# Editing an antibody against a Trebonia anti-sigma factor antagonist

The target is an anti-sigma factor antagonist from Trebonia: MNDQAGPVTPVVVVLPPEIDVTNCDEVFEQLAEVLAPGIGTVVADMTGTSFCDSSGVHAIMRAYESAAARDITMRLAVSPDGSVRRVLELIGAARLMPVHETLEDALSAA

The starting antibody Fv, numbered sequentially along each chain, is: VH: QVQLVQSGAEVKKPGASVKVSCKASGYTLTNAIFHWVRQAPGQGLEWIGKIYTSSDYTHFNQKFEDRATLTVDRSTSTVYMELSSLRSEDTAVYYCAKNGSLFPVYWGQGTTVTVSS VL: DIQMTQSPSSLSASVGDRVTITCRTSGNINNELAWYQQKPGKAPKLLIYNANKLEDAVPSRFSGSGSGTDYTLTISSLQPEDFATYYCQHNDFLGSTFGGGTKVEIK

All structures and binding outcomes here are computed predictions, not laboratory measurements.

## 1. VH Asn99 to Gln, VL Glu32 to Met

VH Asn99 grazes the target's Glu65 and Ala69, while VL Glu32 forms a salt bridge with its Arg62. How do Gln and Met rate in their places?

Most likely beneficial, so this mutant becomes the parent sequence. Gln99 hydrogen-bonds to Glu65 and rests against Ala69, probably thanks to its extra carbon of reach. Met32 gives up the salt bridge but still lies along Arg62. Either edit could account for the gain.

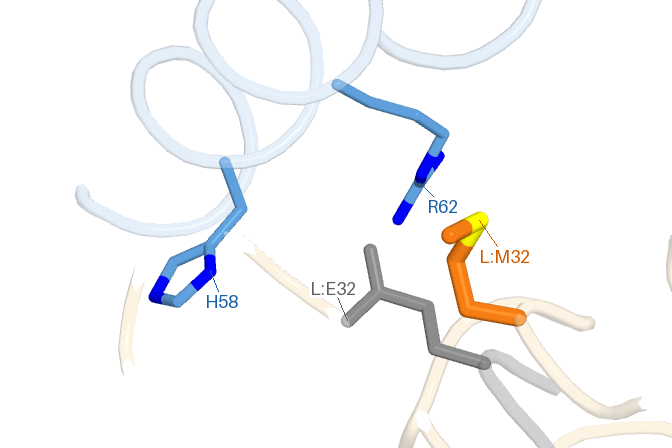
VL Glu32 to Met beside target His58 and Arg62, with the old side chain gray, the new one orange and the target's residues blue. Throughout, dashed lines are the polar contacts of just the one model drawn; a bond that most other predictions lack is treated as absent in the text.

## 2. VH Lys50 to His, VH Tyr52 to Ile

VH Lys50 and Tyr52 hold target Glu65 by a salt bridge and a hydrogen bond, and Tyr52 also meets target Leu96. Are His and Ile bad news?

Yes, predicted binding falls sharply, and no reliable complex emerges. Histidine is usually uncharged and isoleucine has no hydroxyl, so Glu65 probably loses both partners.

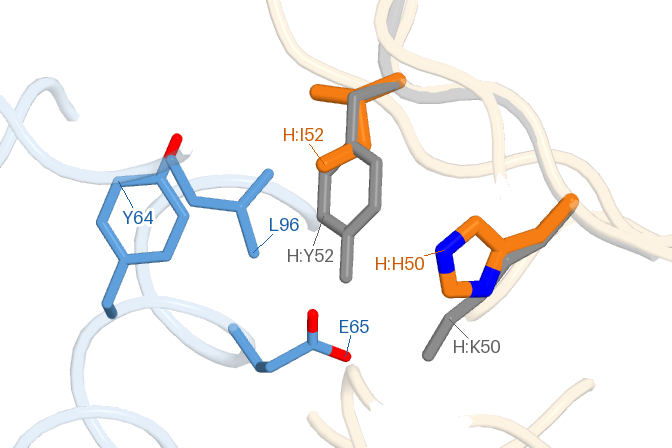
VH Lys50 to His and Tyr52 to Ile, overlaid on the parent's pose, near target Tyr64, Glu65 and Leu96.

## 3. VH Ile33 to Val, VL Phe93 to Thr

VH Ile33 sits against target Glu65, Ala68 and Ala69. VL Phe93 covers target His58, Met61, Glu65, Ile91, Ala93 and Leu96. Do Val and Thr favour binding?

They are predicted to disfavour it strongly, leaving the antibody's placement uncertain. Threonine may be too small and polar for that largely hydrophobic patch.

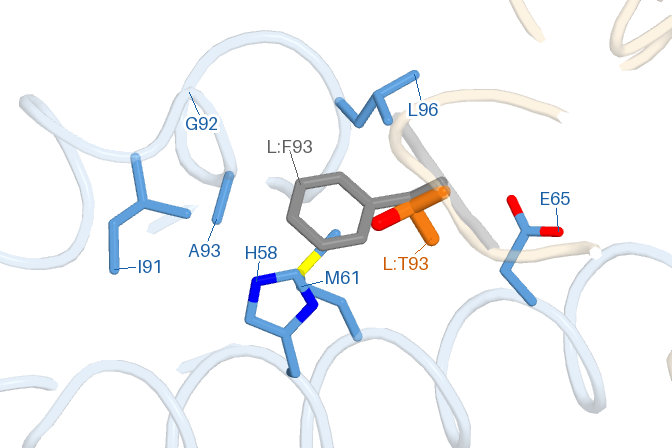
VL Phe93 to Thr, overlaid on the parent's pose, near target Met61, Ile91 and Leu96.

## 4. VH Asn31 to Gly, VH Lys50 to Asn

VH Asn31 touches target Ala68 and Asp71, and VH Lys50 pairs with target Glu65. How do Gly and Asn rate?

Very harmful, most likely. No dependable binding mode appears, perhaps because one edit removes a side chain and the other a complementary charge.

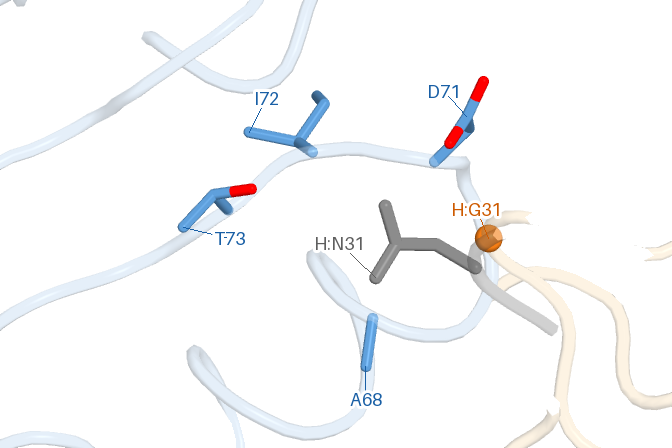
VH Asn31 to Gly, overlaid on the parent's pose, near target Ala68 and Asp71.

## 5. VH Lys98 to Trp, VL Phe93 to Gln

VH Lys98 hydrogen-bonds to the backbone of target Ala69, and VL Phe93 covers the hydrophobic patch. Is switching to Trp and Gln bad news?

Yes, very bad for modelled binding, with no trustworthy pose. Glutamine probably suits the patch poorly, and bulky tryptophan may disturb the base of CDR-H3.

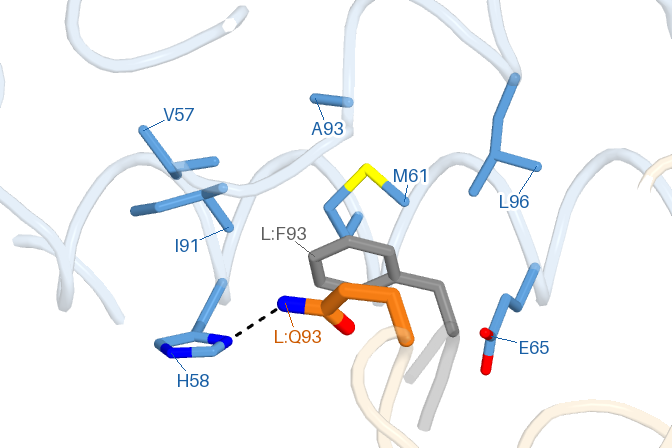
VL Phe93 to Gln near target His58, Met61 and Ile91.

## 6. VH Ser101 to Asp, VH Leu102 to Ile, VL Phe93 to Asp

VH Ser101 hydrogen-bonds to target Ser66, VH Leu102 leans on target Phe28, Arg62 and Ser66, and VL Phe93 occupies the patch. Do Asp, Ile and Asp favour binding?

The prediction heavily disfavours them, and their contacts are uncertain. Burying a charge at VL 93 could be costly enough to mask whatever the other edits do.

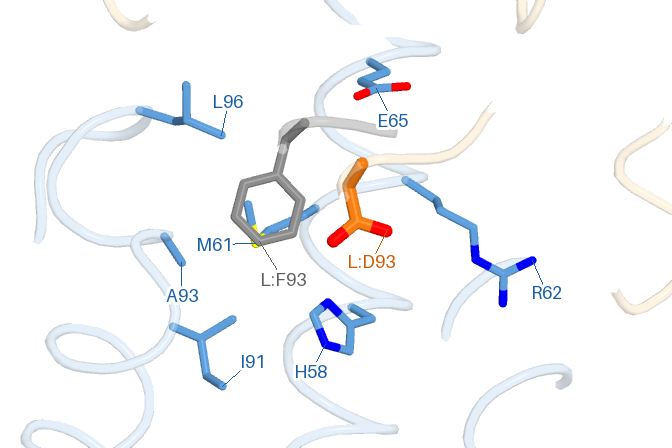
VL Phe93 to Asp near target Met61, Ile91 and Leu96.

## 7. VH Tyr52 to Thr, VH Gln99 to Glu, VH Ser101 to Leu

VH Tyr52 and Gln99 hydrogen-bond to target Glu65, as VH Ser101 does to target Ser66. What is the verdict on Thr, Glu and Leu?

Most likely very harmful: the model cannot place this mutant reliably. All three bonds are at risk, and Glu99 may repel Glu65.

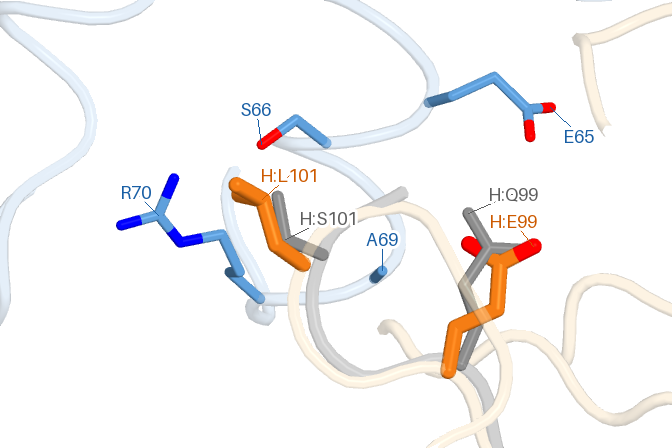
VH Gln99 to Glu and Ser101 to Leu, overlaid on the parent's pose, near target Glu65 and Ser66.

## 8. VH Ala32 to Ser, VH His59 to Leu, VH Ser101 to Asp

VH Ala32 brushes target Ala68, VH His59 makes no lasting contact, and VH Ser101 bonds to target Ser66. Are Ser, Leu and Asp bad news?

No, predicted binding improves greatly, and this becomes the parent sequence. Ser32 hydrogen-bonds to the backbone of target Ala69. Asp101 keeps the Ser66 bond and adds a salt bridge to target Arg70, while Leu59 finds no steady partner. The new polar contacts plausibly explain the gain, though no edit is tested alone. Asp101's companions now look the likelier culprits in mutant 6.

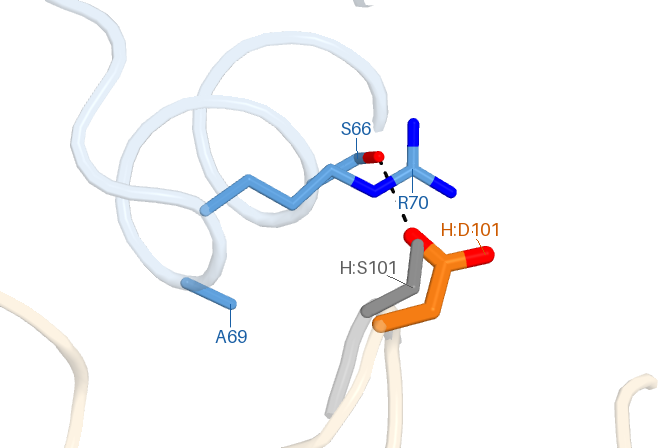
VH Ser101 to Asp near target Ser66, Ala69 and Arg70.

## 9. VH Ile33 to Val, VH Leu59 to His, VH Asp101 to Phe

VH Ile33 lies on the target helix, VH Leu59 lacks steady contacts, and VH Asp101 holds target Ser66 and Arg70. Do Val, His and Phe favour binding?

They strongly disfavour it in the model, which finds no convincing pose. Phenylalanine cannot reproduce aspartate's polar bonds, which probably contributes.

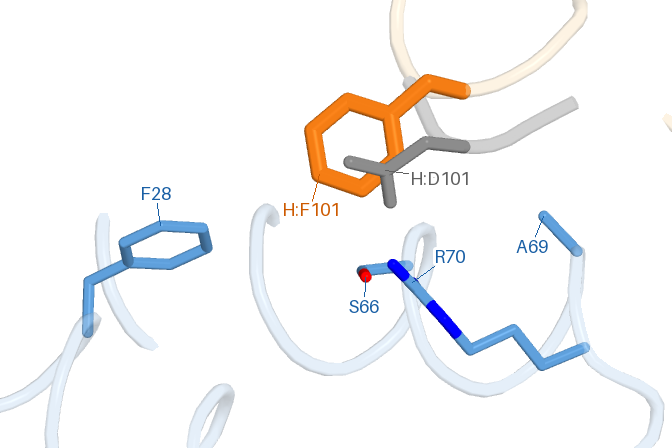
VH Asp101 to Phe near target Phe28, Ser66 and Arg70.

## 10. VH Ile33 to Trp, VH Tyr52 to Trp

VH Ile33 and Tyr52 both meet target Glu65 and Ala68. How do two tryptophans rate?

Harmful, most likely. Trp33 hydrogen-bonds to Glu65 and reaches target Leu96, while Trp52 contacts target Tyr64, Ala68 and Leu96 but leaves Glu65. VH Lys50 loses its salt bridge and VH Asn31 its backbone bond to target Asp71, suggesting that the larger rings displace their neighbours.

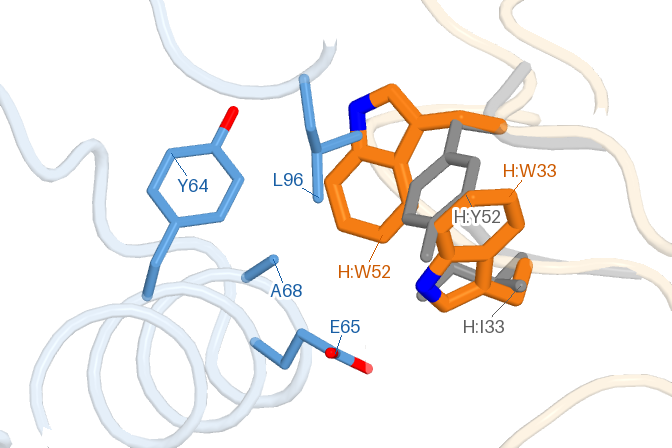
VH Ile33 and Tyr52 to Trp, with the parent overlaid on the new pose, near target Tyr64, Glu65, Ala68 and Leu96.

## 11. VH Asn31 to Lys, VH Leu102 to Tyr

VH Asn31 hydrogen-bonds to target Asp71, and VH Leu102 rests on target Arg62, Glu65 and Ser66. Are Lys and Tyr bad news?

Yes, computed binding is far worse. Lys31 still touches Asp71 but bonds to target Thr73 instead, and Tyr102 trades Glu65 for target Phe28. VH Asp101 loses its Ser66 bond, and VH Ile33 and Gln99 lose their packing against target Ala69. The larger residues may lift the loops off the helix.

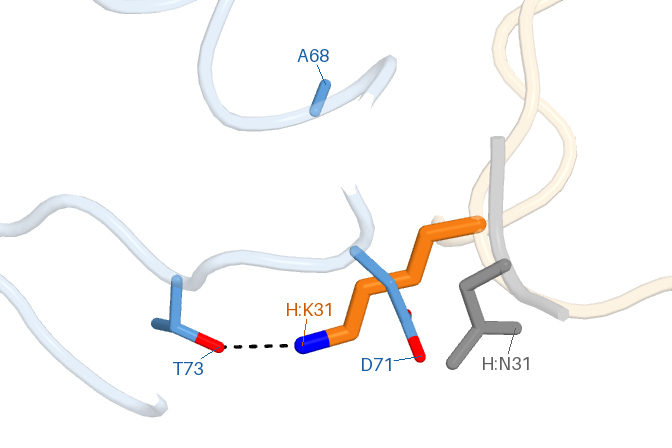
VH Asn31 to Lys near target Ala68, Asp71 and Thr73.

## 12. VH Ile33 to Pro, VH Gly100 to Arg

VH Ile33 presses against the helix, while VH Gly100 skims target Ala69 and Arg70. Do Pro and Arg favour binding?

They are expected to disfavour it. Pro33 hardly reaches target Glu65, and Arg100 finds no stable partner. The antibody shifts, bringing VH Thr30 to target Ala69, moving VH Asn31's backbone bond from target Asp71 to Ala68 and breaking VH Lys50's salt bridge. Altered loop shapes may be responsible.

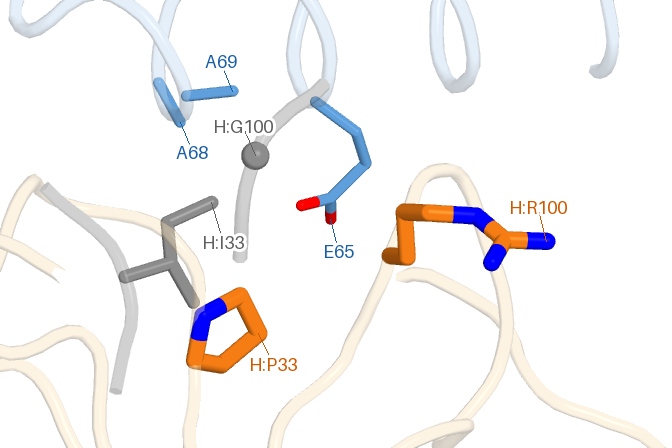
VH Ile33 to Pro and Gly100 to Arg near target Glu65, Ala68 and Ala69.

## 13. VH Asn31 to Arg, VH Gln99 to Asp, VL Phe93 to Ile

VH Asn31 bonds to target Asp71, VH Gln99 bonds to target Glu65, and VL Phe93 covers the patch. How do Arg, Asp and Ile rate?

Very harmful, most likely, with no settled pose. Asp99 may repel Glu65, and isoleucine, although hydrophobic, lacks a ring's broad face.

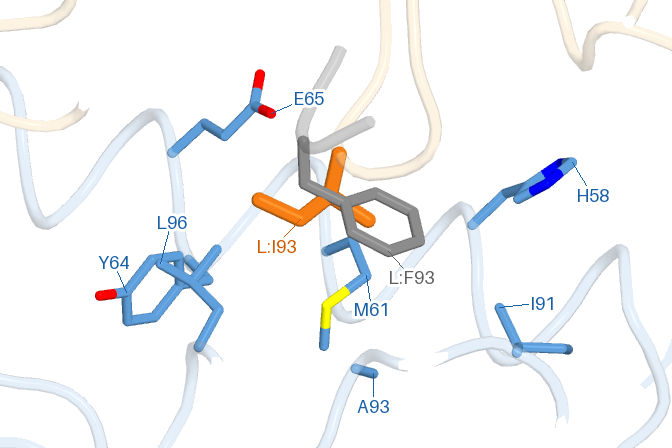
VL Phe93 to Ile near target His58, Met61 and Ile91.

## 14. VH Ile33 to Val, VH Tyr52 to Ser

Together, VH Ile33 and Tyr52 cover target Tyr64, Glu65, Ala68, Ala69 and Leu96. Are Val and Ser bad news?

Yes, predicted binding drops steeply and the docking becomes unreliable. Shrinking both side chains probably leaves a gap over the helix.

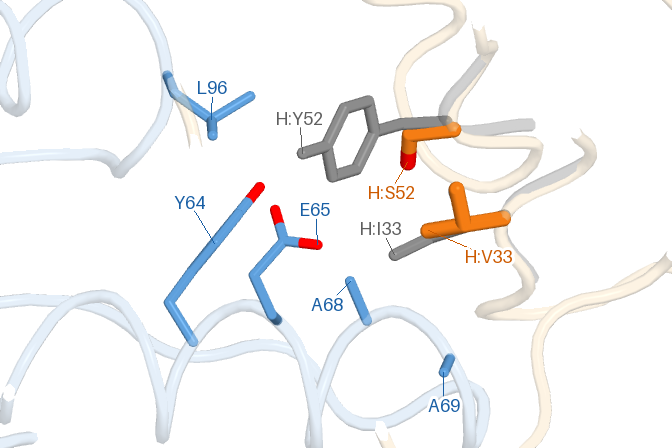
VH Ile33 to Val and Tyr52 to Ser, overlaid on the parent's pose, near target Tyr64, Glu65 and Ala68.

## 15. VH Asn31 to Ala, VH Leu102 to Val, VL Phe93 to Tyr

VH Asn31 holds target Asp71, VH Leu102 lies along the helix, and VL Phe93 sits on the patch. Do Ala, Val and Tyr favour binding?

The model strongly disfavours them and offers no firm placement. Tyrosine's hydroxyl may be awkward to bury, but the two shortened side chains could equally be responsible.

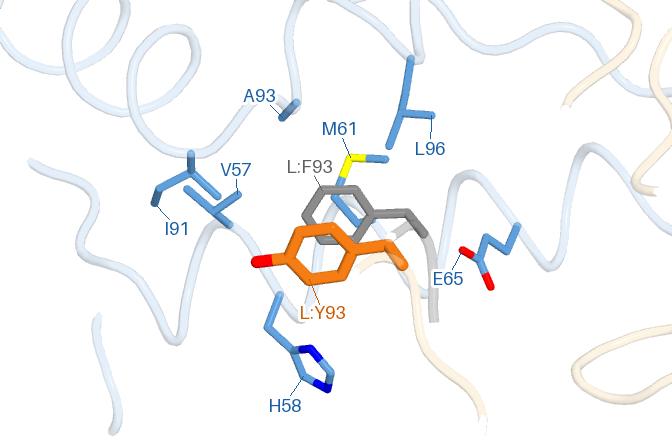
VL Phe93 to Tyr near target Val57, Met61 and Ile91.

## 16. VH Ile33 to Ser, VL Asp92 to Asn

VH Ile33 contacts target Glu65, Ala68 and Ala69, whereas VL Asp92 only grazes target His58 and Glu65. How do Ser and Asn rate?

Most likely very harmful, with no credible complex. Since Asp92 touches so little, losing isoleucine's nonpolar bulk seems the likelier cause.

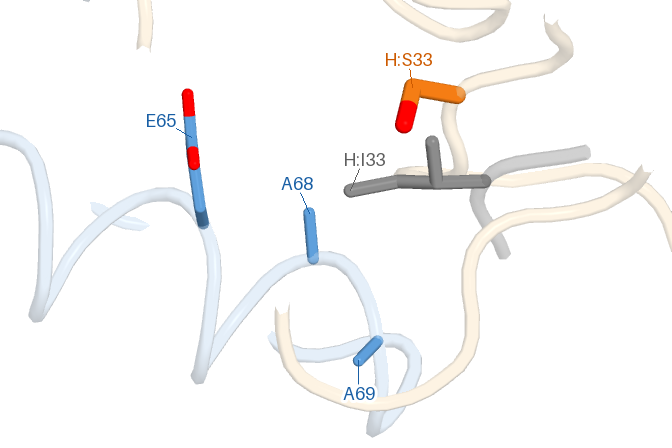
VH Ile33 to Ser near target Glu65, Ala68 and Ala69.

## 17. VH Tyr52 to Trp, VL Leu94 to Val

VH Tyr52 bonds to the target's Glu65 and touches its Tyr64, Ala68 and Leu96. VL Leu94 brushes target His58 and Ile91. Are Trp and Val bad news?

Yes, expected binding is much weaker. Trp52 keeps only Leu96, and Val94 just reaches Ile91. VH Ile33 loses target Ala68 and Ala69, and VH Asn31 loses its backbone bond to target Asp71. As in mutant 10, tryptophan may unseat CDR-H1.

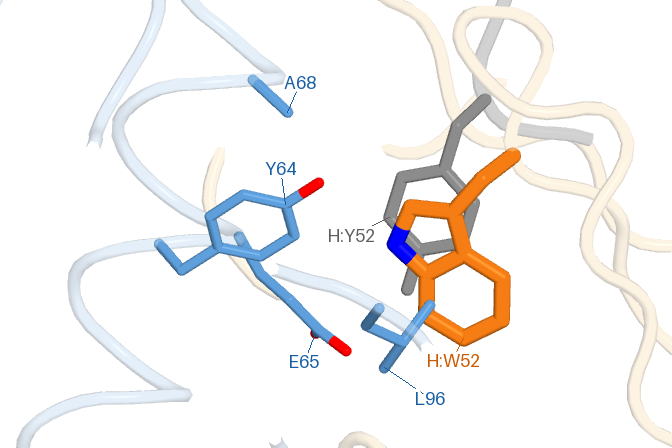
VH Tyr52 to Trp near target Tyr64, Glu65, Ala68 and Leu96.

## 18. VH Ile33 to Phe, VL Phe93 to Asn

VH Ile33 fits against the helix and VL Phe93 against the patch. Do Phe and Asn favour binding?

They are predicted to disfavour it severely, and the pose is unresolved. Phe33 may crowd the helix, while Asn93 probably leaves the patch uncovered.

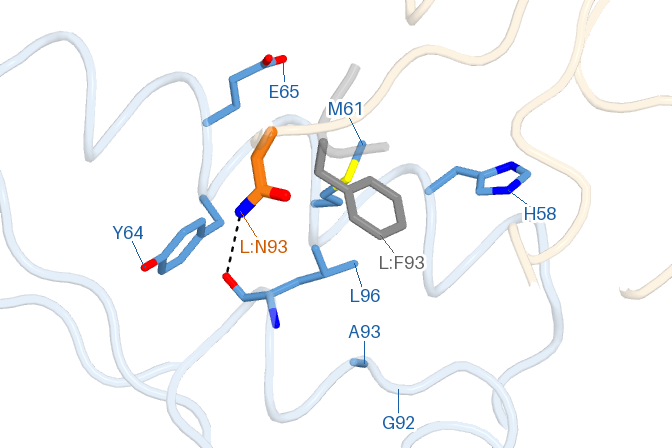
VL Phe93 to Asn near target His58, Met61 and Leu96.

## What this target wants from a binder

The best design is mutant 8, predicted to bind far better than the start. It carries VH Ala32 to Ser, His59 to Leu, Asn99 to Gln and Ser101 to Asp, plus VL Glu32 to Met.

Its sequence is: VH: QVQLVQSGAEVKKPGASVKVSCKASGYTLTNSIFHWVRQAPGQGLEWIGKIYTSSDYTLFNQKFEDRATLTVDRSTSTVYMELSSLRSEDTAVYYCAKQGDLFPVYWGQGTTVTVSS VL: DIQMTQSPSSLSASVGDRVTITCRTSGNINNMLAWYQQKPGKAPKLLIYNANKLEDAVPSRFSGSGSGTDYTLTISSLQPEDFATYYCQHNDFLGSTFGGGTKVEIK

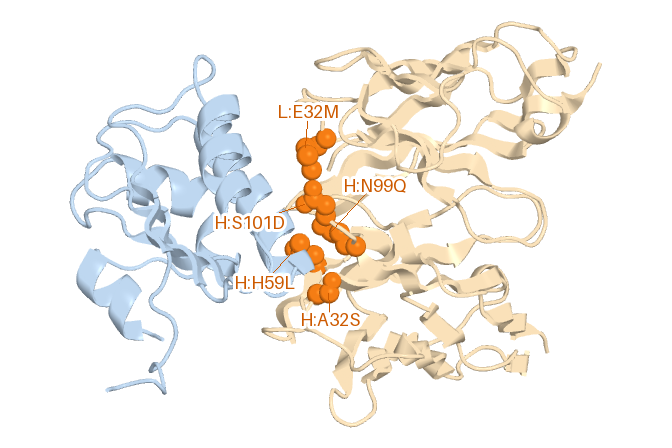
The final complex, with the target pale blue, the binder pale orange and side chains that differ from the start as orange spheres.

The predictions favour well-matched polar partners along the target helix and the loop after it. VH Lys50, Tyr52 and Gln99 surround target Glu65 with a positive charge and hydrogen-bond donors. Acidic VH Asp101 serves target Ser66 and Arg70, while small, polar VH Ser32 and Asn31 hold target Ala69 and Asp71.

They also favour nonpolar side chains of fitting size: VH Ile33 over target Ala68 and Ala69, VH Leu102 and VL Met32 against target Arg62, and VL Phe93 on the patch around target Met61 and Ile91.

Because the edits always come in groups, preferences at single positions remain inferences. Still, every mutant that replaces VH Asn31, Ile33, Lys50, Tyr52 or Leu102, or VL Phe93, is predicted to bind worse. The predictions argue against an acid at VH 99, a polar residue at VL 93, and extra bulk that gains one contact at the expense of its neighbours.